# Side-chain swaps in a minibinder against T-cadherin

The target is T-cadherin.

Target sequence: SILATPILIPENQRPPFPRSVGKVIRSEGTEGAKFRLSGKGVDQDPKGIFRINEISGDVSVTRPLDREAIANYELEVEVTDLSGKIIDGPVRLDISVID

Starting binder sequence: DEEEEYLRNYYDRKLDRLLDLVLYGESRAEIREFLRSQDDREIRLFFEQIAIQIRLYLRFGISDRRIRRFFRRVFRRFLRARRRRQ

Co-folded model of the target and the binder:
Amino acid sequence: SILATPILIPENQRPPFPRSVGKVIRSEGTEGAKFRLSGKGVDQDPKGIFRINEISGDVSVTRPLDREAIANYELEVEVTDLSGKIIDGPVRLDISVID
Amino acid sequence: DEEEEYLRNYYDRKLDRLLDLVLYGESRAEIREFLRSQDDREIRLFFEQIAIQIRLYLRFGISDRRIRRFFRRVFRRFLRARRRRQ
Repeated sequence: SILATPILIPENQRPPFPRSVGKVIRSEGTEGAKFRLSGKGVDQDPKGIFRINEISGDVSVTRPLDREAIANYELEVEVTDLSGKIIDGPVRLDISVID
Repeated sequence: DEEEEYLRNYYDRKLDRLLDLVLYGESRAEIREFLRSQDDREIRLFFEQIAIQIRLYLRFGISDRRIRRFFRRVFRRFLRARRRRQ
């Protein structure tokens, strides 16, 4: 199973970017598997704000955030095998921008 | 009923101990020992994850009080979800 605890991020963070904001864990590990992150803020507009390390599960933010623009990101985490077939998830990963 | 209350208090004390170790402790060795001492694998994995996040939140300048309140809510949700699977 996938453990994706909700994440808090203050708005207007300073460099350097990308900056780690949390970590997703799979109880079975990721040998022969990859984490995948999706949703608005990743692969849907606005794209590229968050990313996940496909092996470690580290979640990072690529730019400062503006709470007045988007206060919450409702993302999904999946695990795929090396061929891209989903073998675990999706589970919700909620990211909240705070003052 | 009494057993359920005992277990809630037991887990509440475990979370409070972790929070105190990460927020105020001087030794990462104590945190590692606490994590290794958890006999429930699912609880240990959850605590490993939030220990990382607590440290990140400290670097972000999020107050100790807000961190504690947030993770108490998160752990309660985790325990509820876990109970439904059992």

All structures and changes in binding described here are computed predictions, not measurements.

## Helix 3 and the neighbouring face of helix 4

Round 1 makes four swaps in the binder: leucine 45 to isoleucine, glutamine 49 to arginine, isoleucine 52 to leucine and phenylalanine 78 to leucine. Originally, Leu45 meets target Ser27, Gln49 hydrogen-bonds to target Leu3, Thr5 and Lys23, Ile52 grazes target Lys23, and Phe78 rests on target Leu3.

The result is a large decline in predicted binding. Arg49 keeps only the Lys23 hydrogen bond, and the other three positions make little or no contact. No single swap can be blamed, and the starting design remains the current lead.

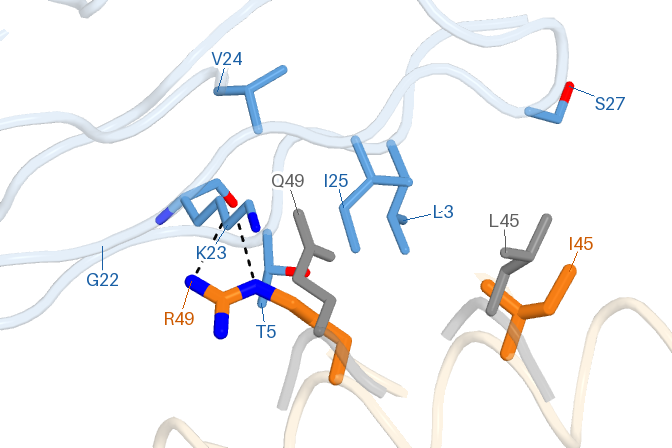
Glutamine 49 to arginine and leucine 45 to isoleucine near target Leu3, Lys23 and Ser27, with old side chains gray, new ones orange and target residues blue. Throughout, dashed lines are the polar contacts of just the one model drawn; some don't hold up in repeat predictions, and the text doesn't count them.

Round 2 changes phenylalanine 60 to leucine, removing a ring that contacts target Pro10, Gln13 and Val21. After the swap, predicted affinity is lower. Leu60 reaches target Arg19 but leaves Val21, which may mean a poorer fit.

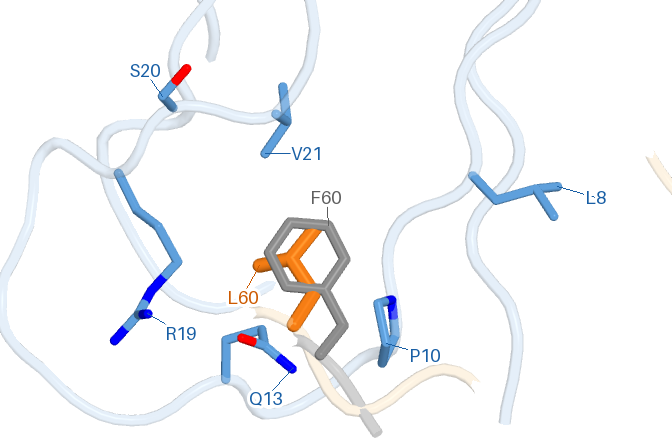
Phenylalanine 60 to leucine, near target Pro10, Gln13, Arg19 and Val21.

Round 3 changes glutamine 49 to leucine, replacing an amide that hydrogen-bonds to target Thr5 and the backbone of Leu3 and Lys23. This variant is predicted to bind more tightly and becomes the current lead. Leu49 lies against target Leu3, Ala4, Thr5, Lys23 and Ile25, so covering this largely nonpolar patch apparently outweighs the lost hydrogen bonds.

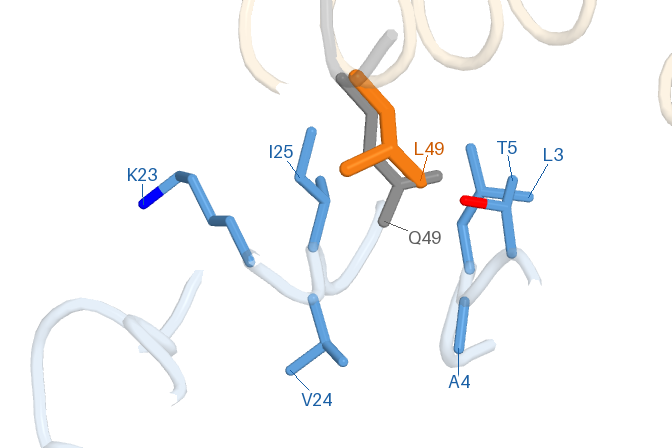
Glutamine 49 to leucine, among target Leu3, Ala4, Thr5 and Ile25.

Round 4 combines leucine 49 to arginine, on that patch, with valine 74 to threonine, which alters a contact with target Thr5 and Pro6. Per the model, the pair probably impairs recognition. Arg49 retains only target Leu3 and Lys23, and Thr74 only Pro6. Added polarity at either site could be responsible.

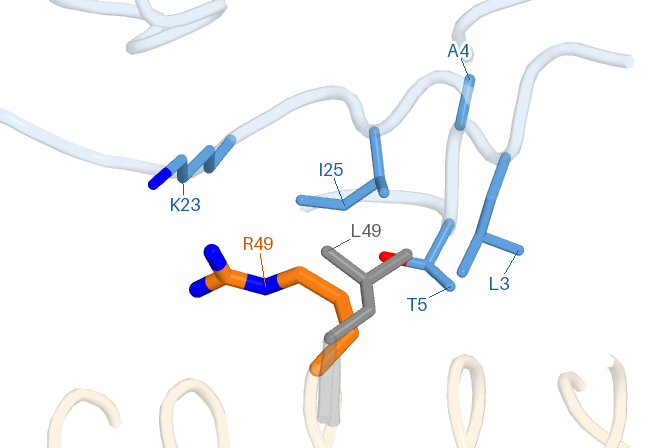
Leucine 49 to arginine, near target Leu3, Lys23 and Ile25.

Round 5 pairs leucine 49 to phenylalanine with phenylalanine 60 to methionine, at the target's Leu3 and Pro10 patches respectively. Together they give a steep decline in predicted binding. Both positions keep most partners, but binder Arg41 and Leu45 lose target Ser27. A bulky ring at 49 may displace the helix, although its effect is not isolated.

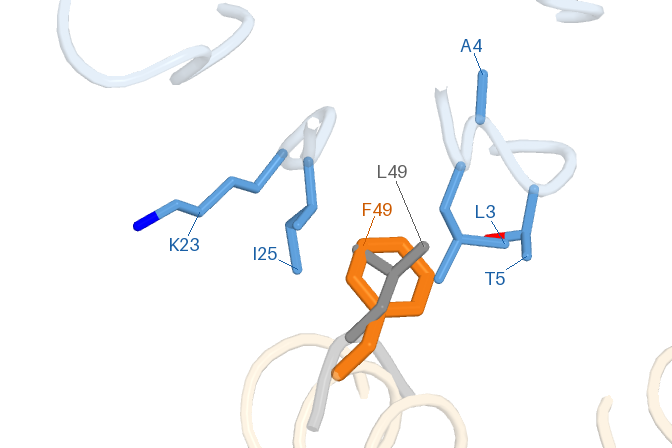
Leucine 49 to phenylalanine, near target Leu3, Thr5 and Ile25.

Round 6 changes phenylalanine 70 to tyrosine, where the ring lies against target Pro6 and Leu8. Predicted affinity is lower afterwards. Tyr70 keeps both contacts and adds a hydrogen bond to the Pro6 backbone, so the contacts do not explain the decline.

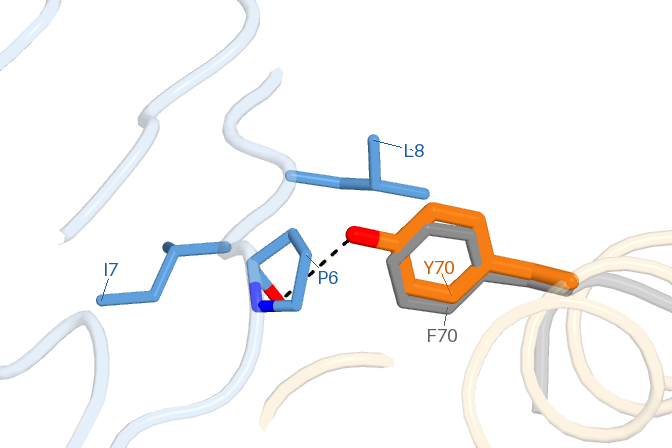
Phenylalanine 70 to tyrosine, beside target Pro6, Ile7 and Leu8.

Round 7 combines leucine 45 to valine, at target Ser27, with leucine 49 to tryptophan, on the target's Leu3 patch. The variant is modelled to bind much more loosely. Trp49 hydrogen-bonds to the target's Lys23 backbone, but Val45 loses Ser27, and other contacts along helix 3 disappear. Crowding at 49 and shorter reach at 45 are both plausible causes.

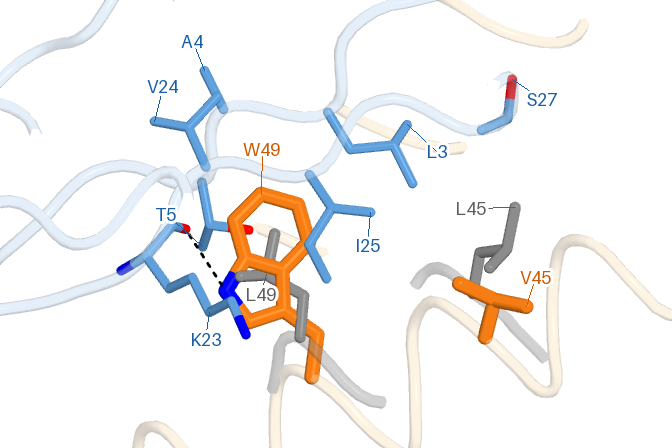
Leucine 49 to tryptophan and leucine 45 to valine, near target Leu3, Lys23 and Ser27.

## The end of helix 3 and the target's Arg19 strand

Round 8 changes leucine 56 to isoleucine and phenylalanine 60 to asparagine. Leu56 contacts target Ser20 and Val21, while Phe60 covers target Pro10, Gln13 and Val21.

The model suggests enhanced recognition, and both swaps enter the current lead. Ile56 sits on target Val21 and Gly22, and Asn60 hydrogen-bonds to target Arg19 and the Ser20 backbone. A small amide may suit this strand's polar groups, though the swaps cannot be credited separately.

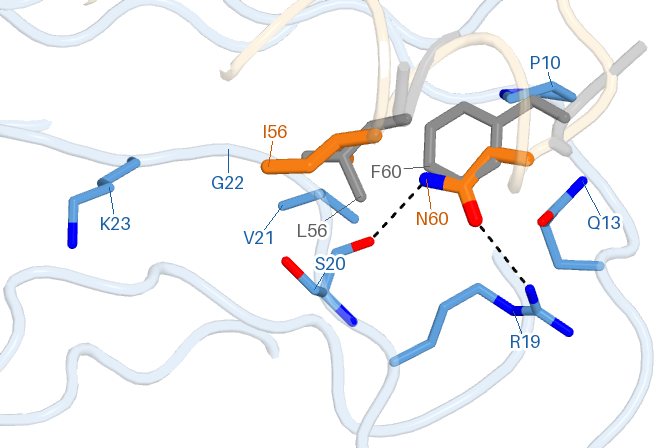
Phenylalanine 60 to asparagine and leucine 56 to isoleucine, near target Arg19, Ser20, Val21 and Gly22.

## Around the target's N-terminal segment

Round 9 pairs leucine 21 to methionine, away from the interface, with phenylalanine 70 to histidine, on target Pro6 and Leu8. They produce no appreciable shift in predicted binding and are not kept. His70 preserves both contacts and hydrogen-bonds to the Pro6 backbone, without evident benefit.

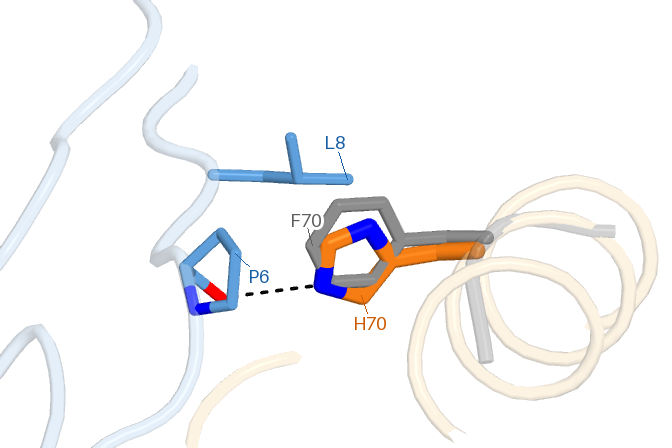
Phenylalanine 70 to histidine, beside target Pro6 and Leu8.

Round 10 combines tyrosine 10 to arginine, at a position without stable target contact, and leucine 49 to glutamine, on the target's Leu3 patch. After these swaps, computed affinity is lower. Gln49 regains backbone hydrogen bonds but loses target Ala4, while Arg10 stays off the interface. Together with round 3, this suggests a preference for leucine at 49.

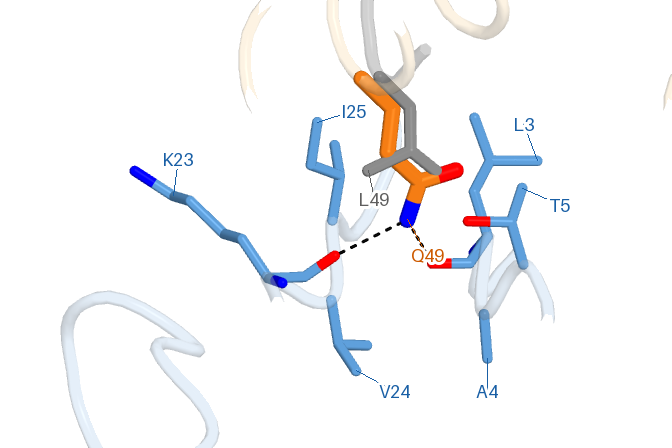
Leucine 49 to glutamine, near target Leu3, Ala4 and Lys23.

Round 11 changes aspartate 12 to methionine, leucine 45 to methionine, isoleucine 50 to alanine and phenylalanine 70 to histidine. Leu45 touches target Ser27 and Phe70 touches target Pro6 and Leu8; the other two have no lasting contact.

The variant is predicted to bind more tightly, and all four swaps join the current lead. Met45 spans target Ile25 and Ser27, and His70 again bonds to the target's Pro6 backbone. Methionine's reach may help, but indirect effects from positions 12 and 50 cannot be excluded.

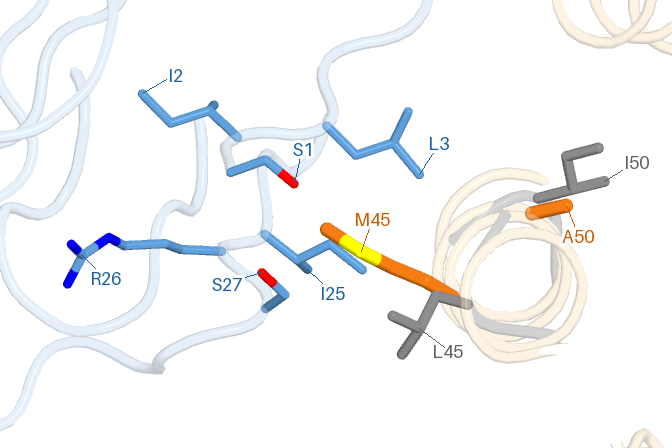
Leucine 45 to methionine and isoleucine 50 to alanine, with target Leu3, Ile25 and Ser27.

Round 12 changes arginine 66 to isoleucine, where the arginine leans on target Leu8 and Ile98. Per the model, recognition probably stays intact, and the current lead stands. Ile66 only grazes both residues, suggesting that these contacts contribute little.

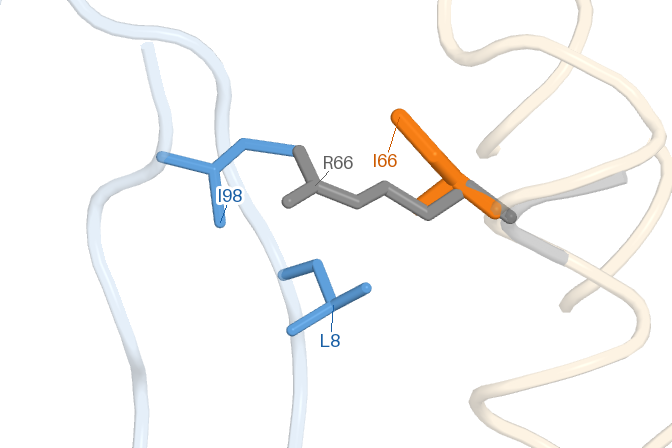
Arginine 66 to isoleucine, near target Leu8 and Ile98.

## The middle of helix 3 and the periphery

Round 13 changes phenylalanine 46 to tyrosine, isoleucine 52 to threonine, glutamine 53 to tyrosine and phenylalanine 78 to leucine. Both phenylalanines contact target Leu3, Ile52 meets target Lys23, and Gln53 hydrogen-bonds to the target backbone at Val21 and Lys23.

What follows is a large decline in predicted binding. Tyr53 gains packing but loses the Val21 bond, and the other three positions largely disengage. Uncovering target Leu3 is one possible cause among several.

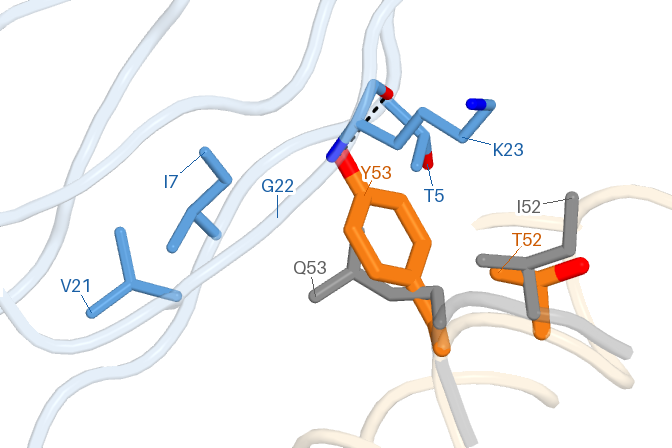
Glutamine 53 to tyrosine and isoleucine 52 to threonine, near target Thr5, Val21 and Lys23.

Round 14 changes tyrosine 57 to proline. The tyrosine contacts target Ile7 and Leu8 and hydrogen-bonds to the backbone of Pro6 and Leu8. After the swap, predicted affinity is far lower. Pro57 merely brushes target Leu8, and binder Gln53 changes partners. Proline lacks a backbone amide hydrogen and probably distorts helix 3.

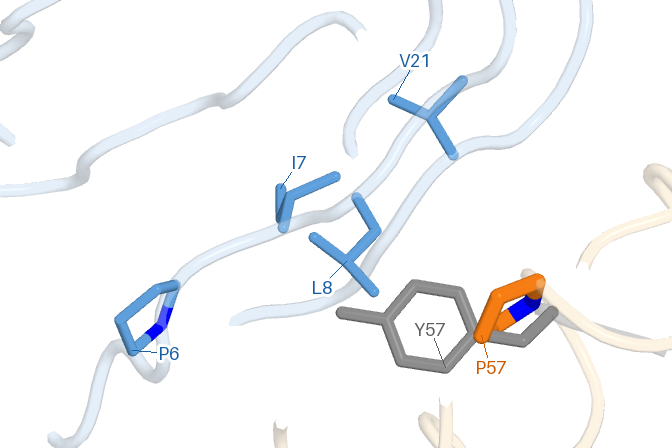
Tyrosine 57 to proline, near target Pro6, Ile7 and Leu8.

Round 15 changes arginine 59 to alanine, trimming a side chain that only skims target Arg19. The variant is expected to bind about as before and is not kept. Ala59 is equally marginal, consistent with a peripheral position.

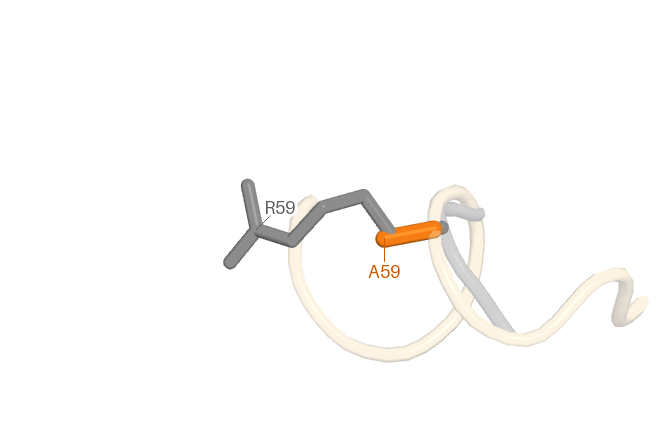
Arginine 59 to alanine, with no target residue close enough to draw.

Round 16 combines arginine 59 to alanine, at the fringe of target Arg19, with tyrosine 11 to arginine, off the interface. The model indicates essentially unchanged recognition, and neither is retained. Binder Asn60 gains a hydrogen bond to target Gln13, but neither new side chain engages the target appreciably.

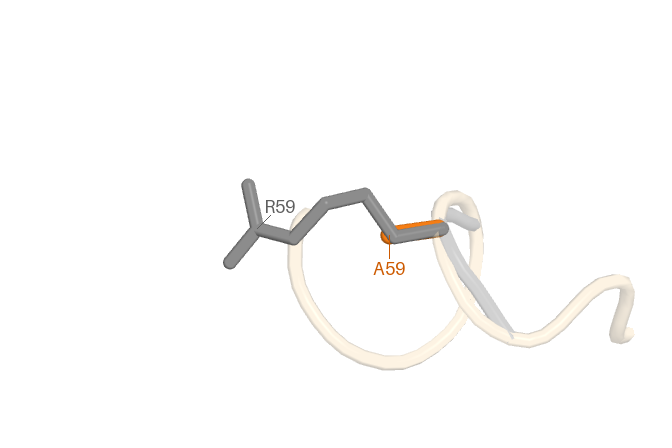
Arginine 59 to alanine, with no target residue within drawing range.

Round 17 changes tyrosine 57 to aspartate, removing the ring that lies along target Pro6, Ile7 and Leu8. This brings no real shift in predicted binding, and the current lead keeps tyrosine. Asp57 loses the hydrogen bonds and only grazes target Leu8 and Val21. The proline penalty therefore probably reflects backbone disruption more than lost tyrosine contacts.

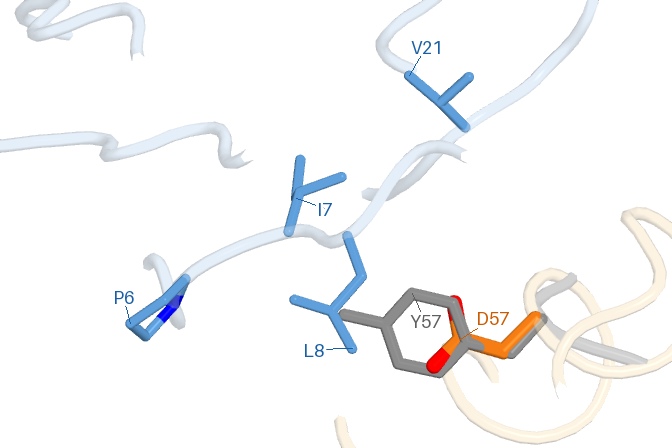
Tyrosine 57 to aspartate, near target Pro6, Leu8 and Val21.

Round 18 changes asparagine 9 to arginine, at a helix 1 position without stable target contact. Predicted affinity is about the same afterwards, and the swap is dropped. Arg9 also stays clear of the target, which likely explains the result.

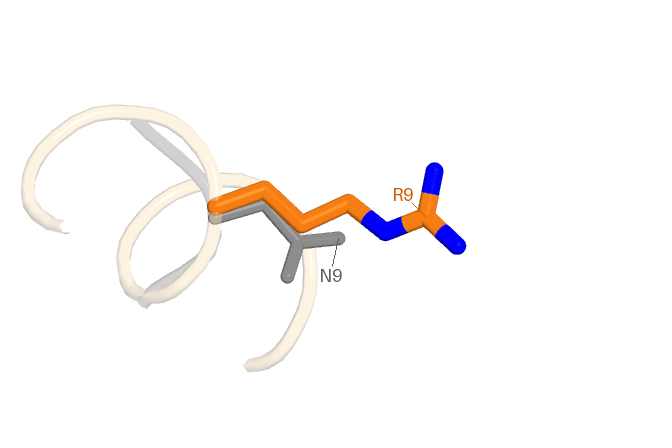
Asparagine 9 to arginine, with no target residue near enough to show.

## The whole interface

The best design is the lead from round 11. It carries Met12, Met45, Leu49, Ala50, Ile56, Asn60 and His70, is predicted to bind far better than the starting design, and has a confidently modelled interface.

Final binder sequence: DEEEEYLRNYYMRKLDRLLDLVLYGESRAEIREFLRSQDDREIRMFFELAAIQIRIYLRNGISDRRIRRHFRRVFRRFLRARRRRQ

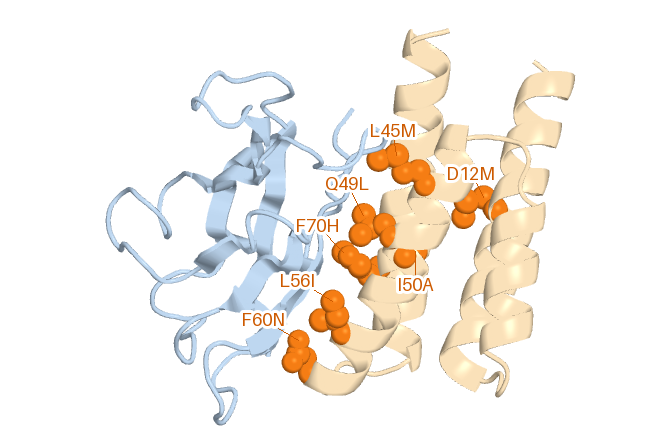
The final complex, with the target pale blue, the binder pale orange and side chains that differ from the start as orange spheres.

The predictions favor an interface carried by binder helix 3 and supported by helix 4. The clearest preference is for leucine at binder position 49, against target Leu3 and Ile25. Glutamine fares worse there, as does every combination containing arginine, phenylalanine or tryptophan.

They also favor binder Ile56 on target Val21 and Gly22, a small hydrogen-bonding Asn60 beside target Arg19 and Ser20, and a long, flexible Met45 across target Ile25 and Ser27, although each is supported only in combination. Binder Phe46, Ile52, Val74 and Phe78 supply nonpolar packing, and Gln53 bonds to the target backbone. These seem worth keeping, since every variant that alters them loses predicted binding.

Binder position 70 accepts phenylalanine or histidine, while positions 57, 59 and 66 tolerate aspartate, alanine and isoleucine respectively. The predictions argue against tyrosine at 70, leucine at 60 and proline at 57 within the contact helix, and against assuming that an extra hydrogen bond improves a design.